A Three-Helix Minibinder Against a Carboxymuconolactone Decarboxylase-like Domain

Let me begin with a proline. It sits on an exposed loop of the target, between a tyrosine and a lysine, and it offers a binder a rigid, greasy surface with no side-chain charge to pair with. The target was a carboxymuconolactone decarboxylase-like domain from bacteria, and the binder was a minibinder of 63 residues. The structures were all predicted, and the binding outcomes were judged from those modelled interfaces, not from any experiment.

Target sequence: MKYILKPLQEPFSELASAIFAKYPKGKDGYIIQLFRVFANSDRFLKGKGVVGLLDKESPLSIREREIVILRVTANLNCEYEWGVHVSAFSKAAELDDKQIAATRLSAPVVDCWTKRDQLLLKSVDDLCSNAQIQLPHYDTFQNTWNLEQQLEIFALCGNYHTVSFIANTTRLDPEDTSAKFPSN
Starting binder sequence: SRFDRDDPEFKELMKSVLKFIFGVDLGDDEELDKFMKKYGKMLSENFGEDDDVDYLLDIVDQI

Predicted complex (target, then binder):
Amino acid sequence: MKYILKPLQEPFSELASAIFAKYPKGKDGYIIQLFRVFANSDRFLKGKGVVGLLDKESPLSIREREIVILRVTANLNCEYEWGVHVSAFSKAAELDDKQIAATRLSAPVVDCWTKRDQLLLKSVDDLCSNAQIQLPHYDTFQNTWNLEQQLEIFALCGNYHTVSFIANTTRLDPEDTSAKFPSN
Amino acid sequence: SRFDRDDPEFKELMKSVLKFIFGVDLGDDEELDKFMKKYGKMLSENFGEDDDVDYLLDIVDQI
């Protein structure tokens, strides 16, 4: 017997139906594919993210979080999650179209980024490729982000690997309203 | 509340989240305020959830 992980359709389980009933909904009651994949597991659907993305007490700004998320998902070729985050959060993150495209198309050292942003992108690339931030820029990283910020950057990288594994393995197409990877 | 509901930047963020994650397209802050009142009432009356913004942000944290 083969167990195929995919976005569920109605009817949902009793638990998933109760949880989804609490979601804000438009006229058609649509639940995005990622939530419908999570519905295959009560524990996943009940779970919280690793960090509160919009929590005022977070040690990272929305900009820093979205740079990490967009870079991780771009590195892992996860168009689904990259697109949701571009659409929902890039304005609040104060990312312009050049910077958004650069998360997918460019190395960290390009002139649309500040030096601080470049260091963050380099650090994410190292974590994705080597599970370790490389010297010599690791010294600058330790001078730039405090201990809570460093842990949160690591946790974001890990969490969005997990989300990317799920979205990619289940072959989710981007949501119709979501941004798509830039062409080039 | 973890956020200031009257902050214009927060209202813009909430409209974007409602639109792109939940499919709720609201044209302005008046529509947002009406929607959030209705949503909060639904959560409180039907599920006993009294902190609508914090609950919504908990859902968003999964994405």
């Amino acid at each position: 017997m083969k167990y195929i992980l995919k976005p569920l359709q109605e009817p949902f389980s009793e638990l998933a139906s109760a949880i989804f009933a609490k979601y804000p909904k438009g006229k058609d009651g649509y639940i995005i594919q990622l939530f419908r994949v999570f519905a295959n597991s009560d524990r996943f659907l009940k779970g919280k993210g690793v960090v509160g993305l919009l929590d005022k007490e977070s040690p990272l700004s929305i900009r820093e979080r979205e740079i990490v998320i967009l870079r991780v998902t771009a590195n892992l070729n996860c168009e689904y999650e990259w697109g949701v985050h571009v659409s929902a959060f890039s304005k609040a993150a104060e990312l312009d179209d050049k910077q958004i495209a650069a998360t997918r198309l460019s190395a960290p050292v390009v002139d649309c980024w500040t030096k601080r942003d470049q260091l963050l992108l380099k650090s994410v690339d190292d974590l994705c490729s080597n599970a370790q931030i490389q010297l010599p820029h690791y010294d600058t990283f330790q001078n730039t982000w405090n201990l809570e910020q460093q842990l949160e950057i690591f946790a974001l990288c890990g969490n969005y690997h997990t989300v990317s594994f799920i979205a990619n393995t289940t072959r989710l197409d981007p949501e119709d309203t979501s941004a798509k990877f830039p062409s080039n | 509340s973890r956020f200031d509901r009257d902050d214009p930047e927060f209202k813009e963020l909430m409209k974007s989240v409602l639109k792109f994650i939940f499919g709720v397209d609201l044209g302005d802050d008046e529509e947002l305020d009406k929607f959030m009142k209705k949503y909060g009432k639904m959560l409180s009356e039907n599920f006993g959830e009294d902190d609508d913004v914090d609950y919504l942000l908990d859902i968003v944290d999964q994405i």

That proline is the target's Pro24, flanked by Tyr23 and Lys25. In the starting model, the binder's Leu18, Phe22, Phe35, Tyr39 and Leu56 all gathered around it. A second patch, built on the target's Ala88 and Phe89, received the first binder helix. A third, the loop from Gly52 to Lys56, lay near the binder's Phe3 and the end of its last helix. Substitutions were tried in turn, each on the best design so far, which I will call the incumbent.

The first candidate carried two substitutions, histidine in place of Phe20 on helix 1 and methionine in place of Leu56 on helix 3. The affinity of this double variant, set against the starting design, was predicted to come out ahead, so it became the incumbent. Phe20 had rested on the target's Ser87, Ala88 and Thr177. His20 kept those contacts and added hydrogen bonds to Thr177, while Met56 stayed against Pro24. A polar ring probably suits the serine and threonine there, but the pair was not separated.

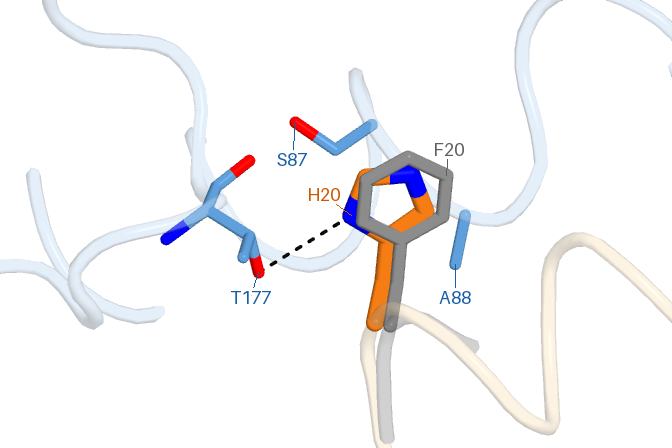
Histidine in place of Phe20, with the old side chain in gray, the new one in orange, and the target's Ser87, Ala88 and Thr177 in blue. In every panel, a dashed line is a polar contact in that particular model; a bond that most other predictions lack is treated as absent in the text.

The next candidate had one substitution, alanine in place of Asp61, near the end of helix 3. When it was introduced, the modelled complex with the target became much tighter, and Ala61 was carried forward. The Asp61 side chain had hydrogen-bonded to the backbone of the target's Leu53 and Leu54. Ala61 gave that up, but it packed on Gly52, Leu54 and Asp55, and its own backbone bonded to that of Leu53. The likely reason is charge: the aspartate had no positive partner among its contacts.

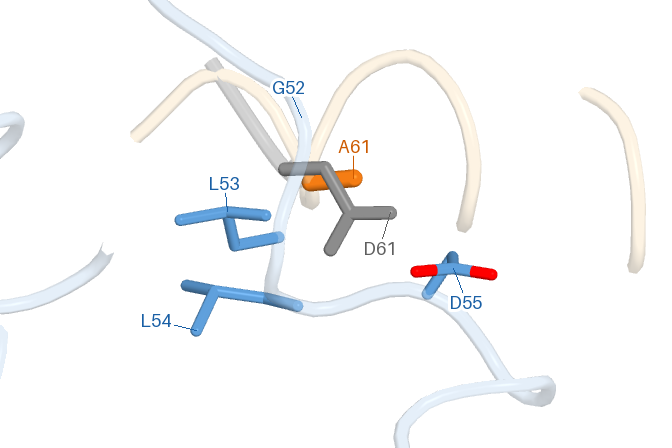
Alanine in place of Asp61, beside the target's Gly52, Leu53, Leu54 and Asp55.

Three substitutions on helix 3 followed: glutamate in place of Asp54, aspartate in place of Met56, and isoleucine in place of Val60. In silico, the trio should lower affinity for the target by a wide margin, and the incumbent stayed. Asp54 had formed a salt bridge with the target's Lys56, and Glu54 made no lasting contact. Met56 had covered Pro24, whereas Asp56 only grazed Lys22. Ile60 still packed on Phe89. A charge placed where a greasy side chain had met proline is a plausible cause, though the three were never tested apart.

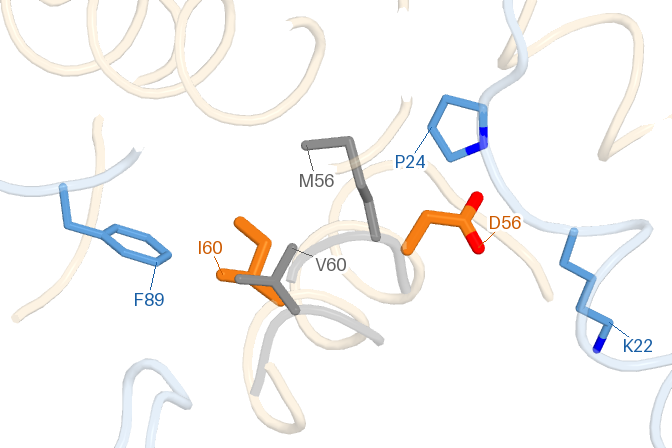
Isoleucine in place of Val60 and aspartate in place of Met56, with the target's Lys22, Pro24 and Phe89.

Another triple came next: isoleucine in place of Glu49 in a loop, histidine in place of Tyr55 on helix 3, and valine in place of Ile63 at the chain's end. The affinity of this variant, set against the incumbent, was predicted to come out ahead, and all three substitutions were kept. Ile49 made only a passing contact with Lys22, and His55 packed on Lys22 as the tyrosine had. Val63 touched fewer residues than Ile63, keeping Phe35 and the bonds from its backbone to His85 and Tyr160. These contacts do not explain the gain.

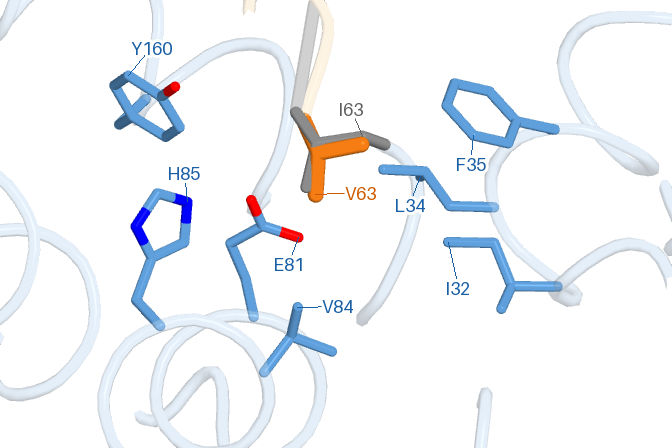
Valine in place of Ile63, near the target's Ile32, Leu34, Phe35, Glu81, Val84, His85 and Tyr160.

Attention then moved to helix 2, with tryptophan in place of Tyr39. When it was introduced, the predicted complex was no different in strength, and the incumbent stayed. Tyr39 had packed on Tyr23 and Pro24 and bonded to the backbone of Lys22. Trp39 kept the packing and bonded to the backbone of Tyr23 instead. One large aromatic ring probably did the work of the other.

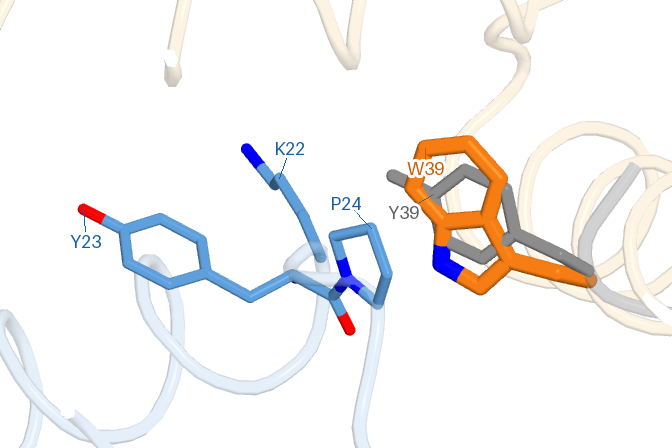
Tryptophan in place of Tyr39, with the target's Lys22, Tyr23 and Pro24.

The following candidate paired that same substitution with tryptophan in place of Phe3, in the loop at the start of the chain. In silico, the pair should not alter affinity for the target, and neither change was adopted. Phe3 had packed on the target's Lys56; Trp3 did too, and also reached Ile62. The extra contact brought no predicted benefit, perhaps because an aromatic ring already covered the lysine.

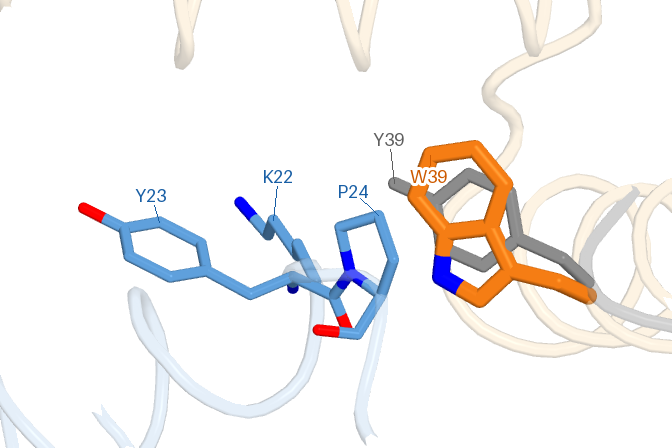
Tryptophan in place of Tyr39, shown with the target's Lys22, Tyr23 and Pro24, from the candidate that also changed Phe3.

Next, methionine took the place of Gln62, close to the end of helix 3. The affinity of this variant, set against the incumbent, was predicted to come out even, so the glutamine stayed. Gln62 had only brushed a largely greasy pocket, including the target's Phe35, Phe38 and Leu45. Met62 packed more firmly on Phe35 and Val50. Both side chains are uncharged, and the pocket appeared to tolerate either.

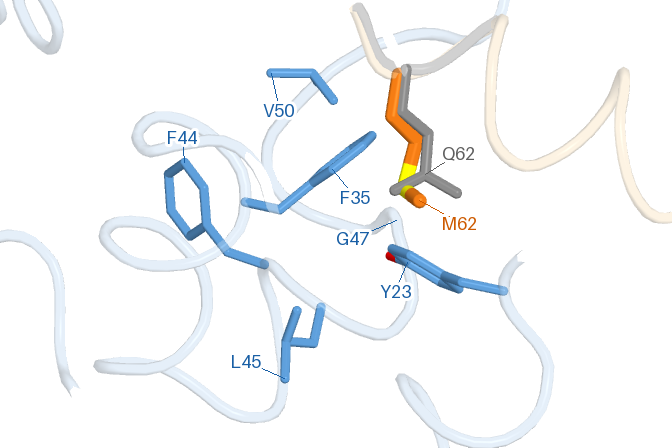
Methionine in place of Gln62, near the target's Tyr23, Phe35, Phe44, Leu45, Gly47 and Val50.

Tryptophan in place of Phe3 was then tested alone. When it was introduced, the modelled complex was no different in strength, and Phe3 remained. Trp3 held on to Lys56 and added Asp55. As before, one aromatic side chain seemed to serve about as well as another.

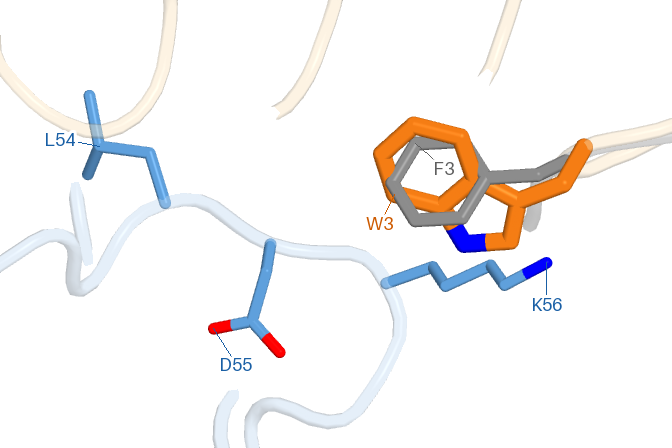
Tryptophan in place of Phe3, with the target's Leu54, Asp55 and Lys56.

The next candidate combined leucine in place of Arg2, tyrosine in place of Phe22, and tryptophan in place of Met42. In silico, the trio should lower affinity for the target, and the incumbent was retained. Yet Leu2 gained packing on Ile62, Trp42 gained packing on Ala21 and Lys22, and Tyr22 kept Tyr23 and Pro24. The contacts therefore do not account for the loss, and no single substitution can be blamed.

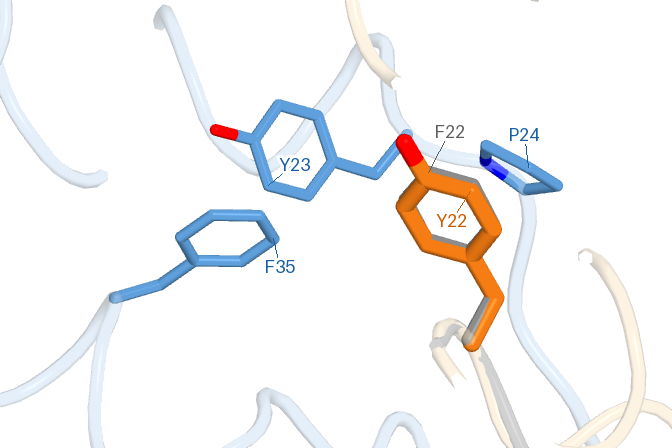
Tyrosine in place of Phe22, beside the target's Tyr23, Pro24 and Phe35.

Then came tryptophan in place of Phe3, serine in place of Asp28, and methionine in place of Gln62, all together. The affinity of this variant, set against the incumbent, was predicted to come out even, and nothing was carried forward. Trp3 still packed on Lys56, and Met62 again packed on Phe35 and Val50. Position 28, in a loop, had no lasting contact with the target before or after, so little was to be expected from it.

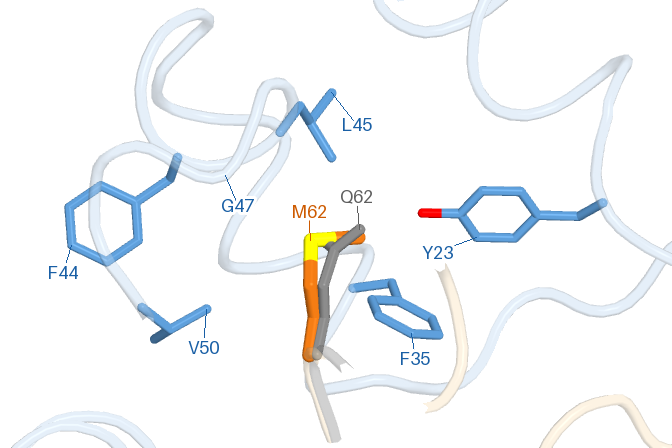
Methionine in place of Gln62, from the candidate that also changed Phe3 and Asp28, with the target's Tyr23, Phe35, Phe44, Leu45, Gly47 and Val50.

Another trio put serine in place of Val17, tyrosine in place of Phe47, and glutamate in place of Gln62. When these were introduced, the predicted complex was far weaker, and the incumbent stood. Val17 had packed on Phe89, which Ser17 scarcely met. Tyr47 kept Lys22 but lost Ala21, and Glu62 brought a negative charge to the greasy pocket. Added polarity against nonpolar surfaces is the likely theme, though the shares cannot be divided.

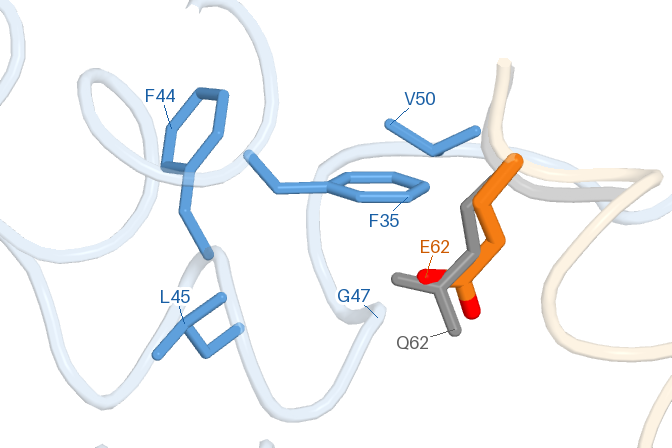
Glutamate in place of Gln62, near the target's Phe35, Phe44, Leu45, Gly47 and Val50.

The candidate after that held tyrosine in place of Phe3, aspartate in place of Glu12, and phenylalanine in place of Tyr39. In silico, the set should not alter affinity for the target, so the incumbent was unchanged. Tyr3 packed on Lys56, and Asp12 formed a salt bridge with Lys91. Phe39 lost the bond to the backbone of Lys22 but stayed on Tyr23 and Pro24. Aromatic character was preserved at both ring positions, which may be why little shifted.

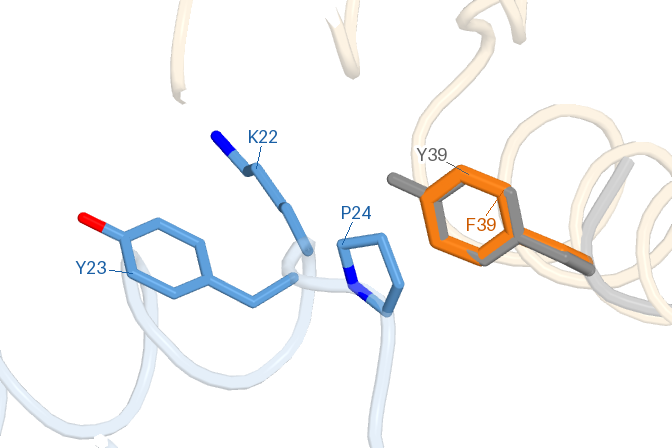
Phenylalanine in place of Tyr39, with the target's Lys22, Tyr23 and Pro24.

Next, leucine replaced Phe35 on helix 2, and aspartate replaced Ala61. The affinity of this variant, set against the incumbent, was predicted to come out far behind, and neither was kept. Leu35 lost the hold that Phe35 had on Pro24. Asp61 bonded again to the backbone of Leu53 but no longer packed on Leu54. The returning charge probably hurt, as the earlier single substitution there suggests, but the leucine's share is unknown.

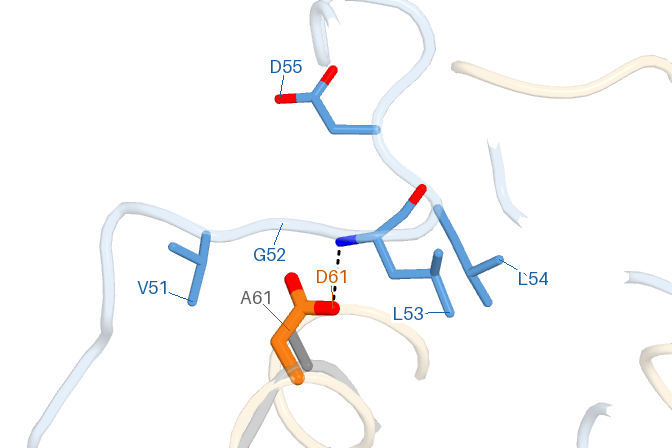
Aspartate in place of Ala61, beside the target's Val51, Gly52, Leu53, Leu54 and Asp55.

Aspartate in place of Glu12, on helix 1, was then examined alone. When it was introduced, the modelled complex was no different in strength, and Glu12 stayed. Glu12 had merely brushed the target's Lys91, while Asp12 formed a salt bridge with it. Both side chains carry the same charge, which may be why the exchange mattered so little.

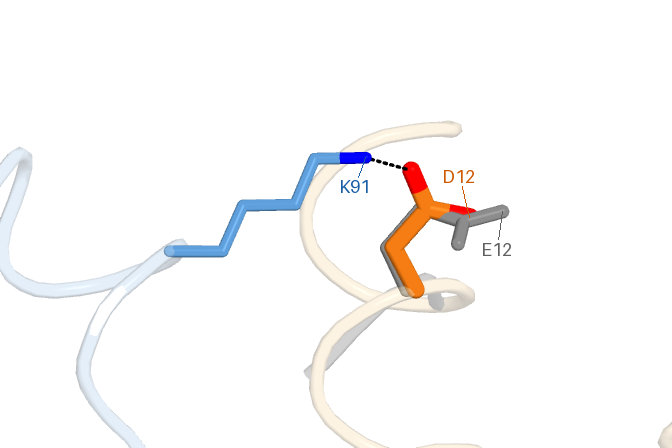
Aspartate in place of Glu12, with the target's Lys91.

Tyrosine in place of His20 returned us to helix 1. In silico, it should not alter affinity for the target, and the histidine remained. Tyr20 still packed on Ser87, Ala88 and Thr177 but lost both hydrogen bonds to Thr177. Those bonds were evidently not decisive in the prediction; a polar aromatic ring seemed to be enough.

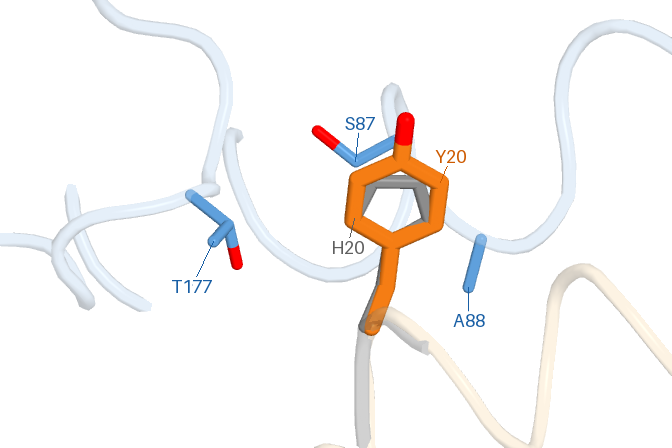
Tyrosine in place of His20, near the target's Ser87, Ala88 and Thr177.

The last candidate joined isoleucine in place of Val24, in the loop after helix 1, with tryptophan in place of Tyr39. The affinity of this variant, set against the incumbent, was predicted to come out even, and the incumbent was kept. Ile24 spread from Lys25 onto Pro24 and Gly26, and Trp39 packed as it had before. Both exchanges preserved the general character of the side chain, which fits the flat result.

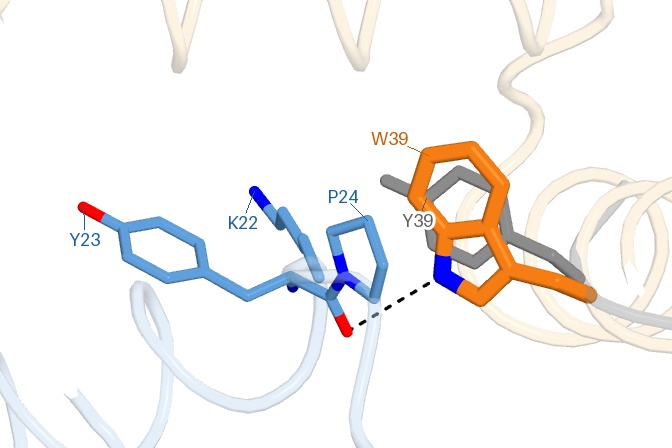
Tryptophan in place of Tyr39, from the candidate that also changed Val24, with the target's Lys22, Tyr23 and Pro24.

The best design overall was therefore the incumbent set by the triple at positions 49, 55 and 63. It carried His20, Ile49, His55, Met56, Ala61 and Val63, and it was predicted to bind far more strongly than the starting design.

Final binder sequence: SRFDRDDPEFKELMKSVLKHIFGVDLGDDEELDKFMKKYGKMLSENFGIDDDVDHMLDIVAQV

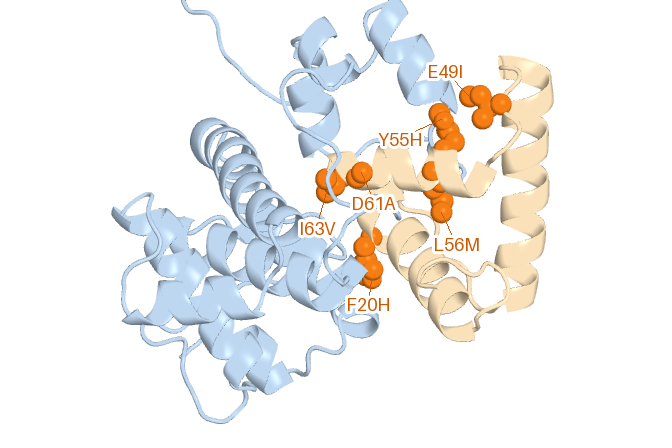
The whole final complex, with the target in pale blue, the binder in pale orange, and the side chains that differ from the start as orange spheres.

What, then, did this target want from a binder? The predictions favored greasy and aromatic cover over Pro24 and its neighbors, from Leu18, Phe22, Phe35, Tyr39 and Met56. Position 39 accepted tyrosine or tryptophan, and phenylalanine did no harm in company. Position 3 wanted an aromatic ring against Lys56, and any of the three seemed to serve. On helix 1, Val17 was best left nonpolar against Phe89, and position 20 suited histidine or tyrosine beside Ser87 and Thr177.

The clearest single lesson was at position 61, where small, uncharged alanine was favored over aspartate beside the loop from Gly52 to Asp55. Position 62 took glutamine or methionine equally well. Negative charge at 56 or 62, a serine at 17, and a leucine at 35 are best avoided, though more cautiously, because each was seen only in a group that did worse. Acidic side chains looked better placed where a lysine waits, as with Asp54 near Lys56, or either acid at position 12 near Lys91. And a new contact was no guarantee: several candidates gained packing or a hydrogen bond without any predicted gain in affinity.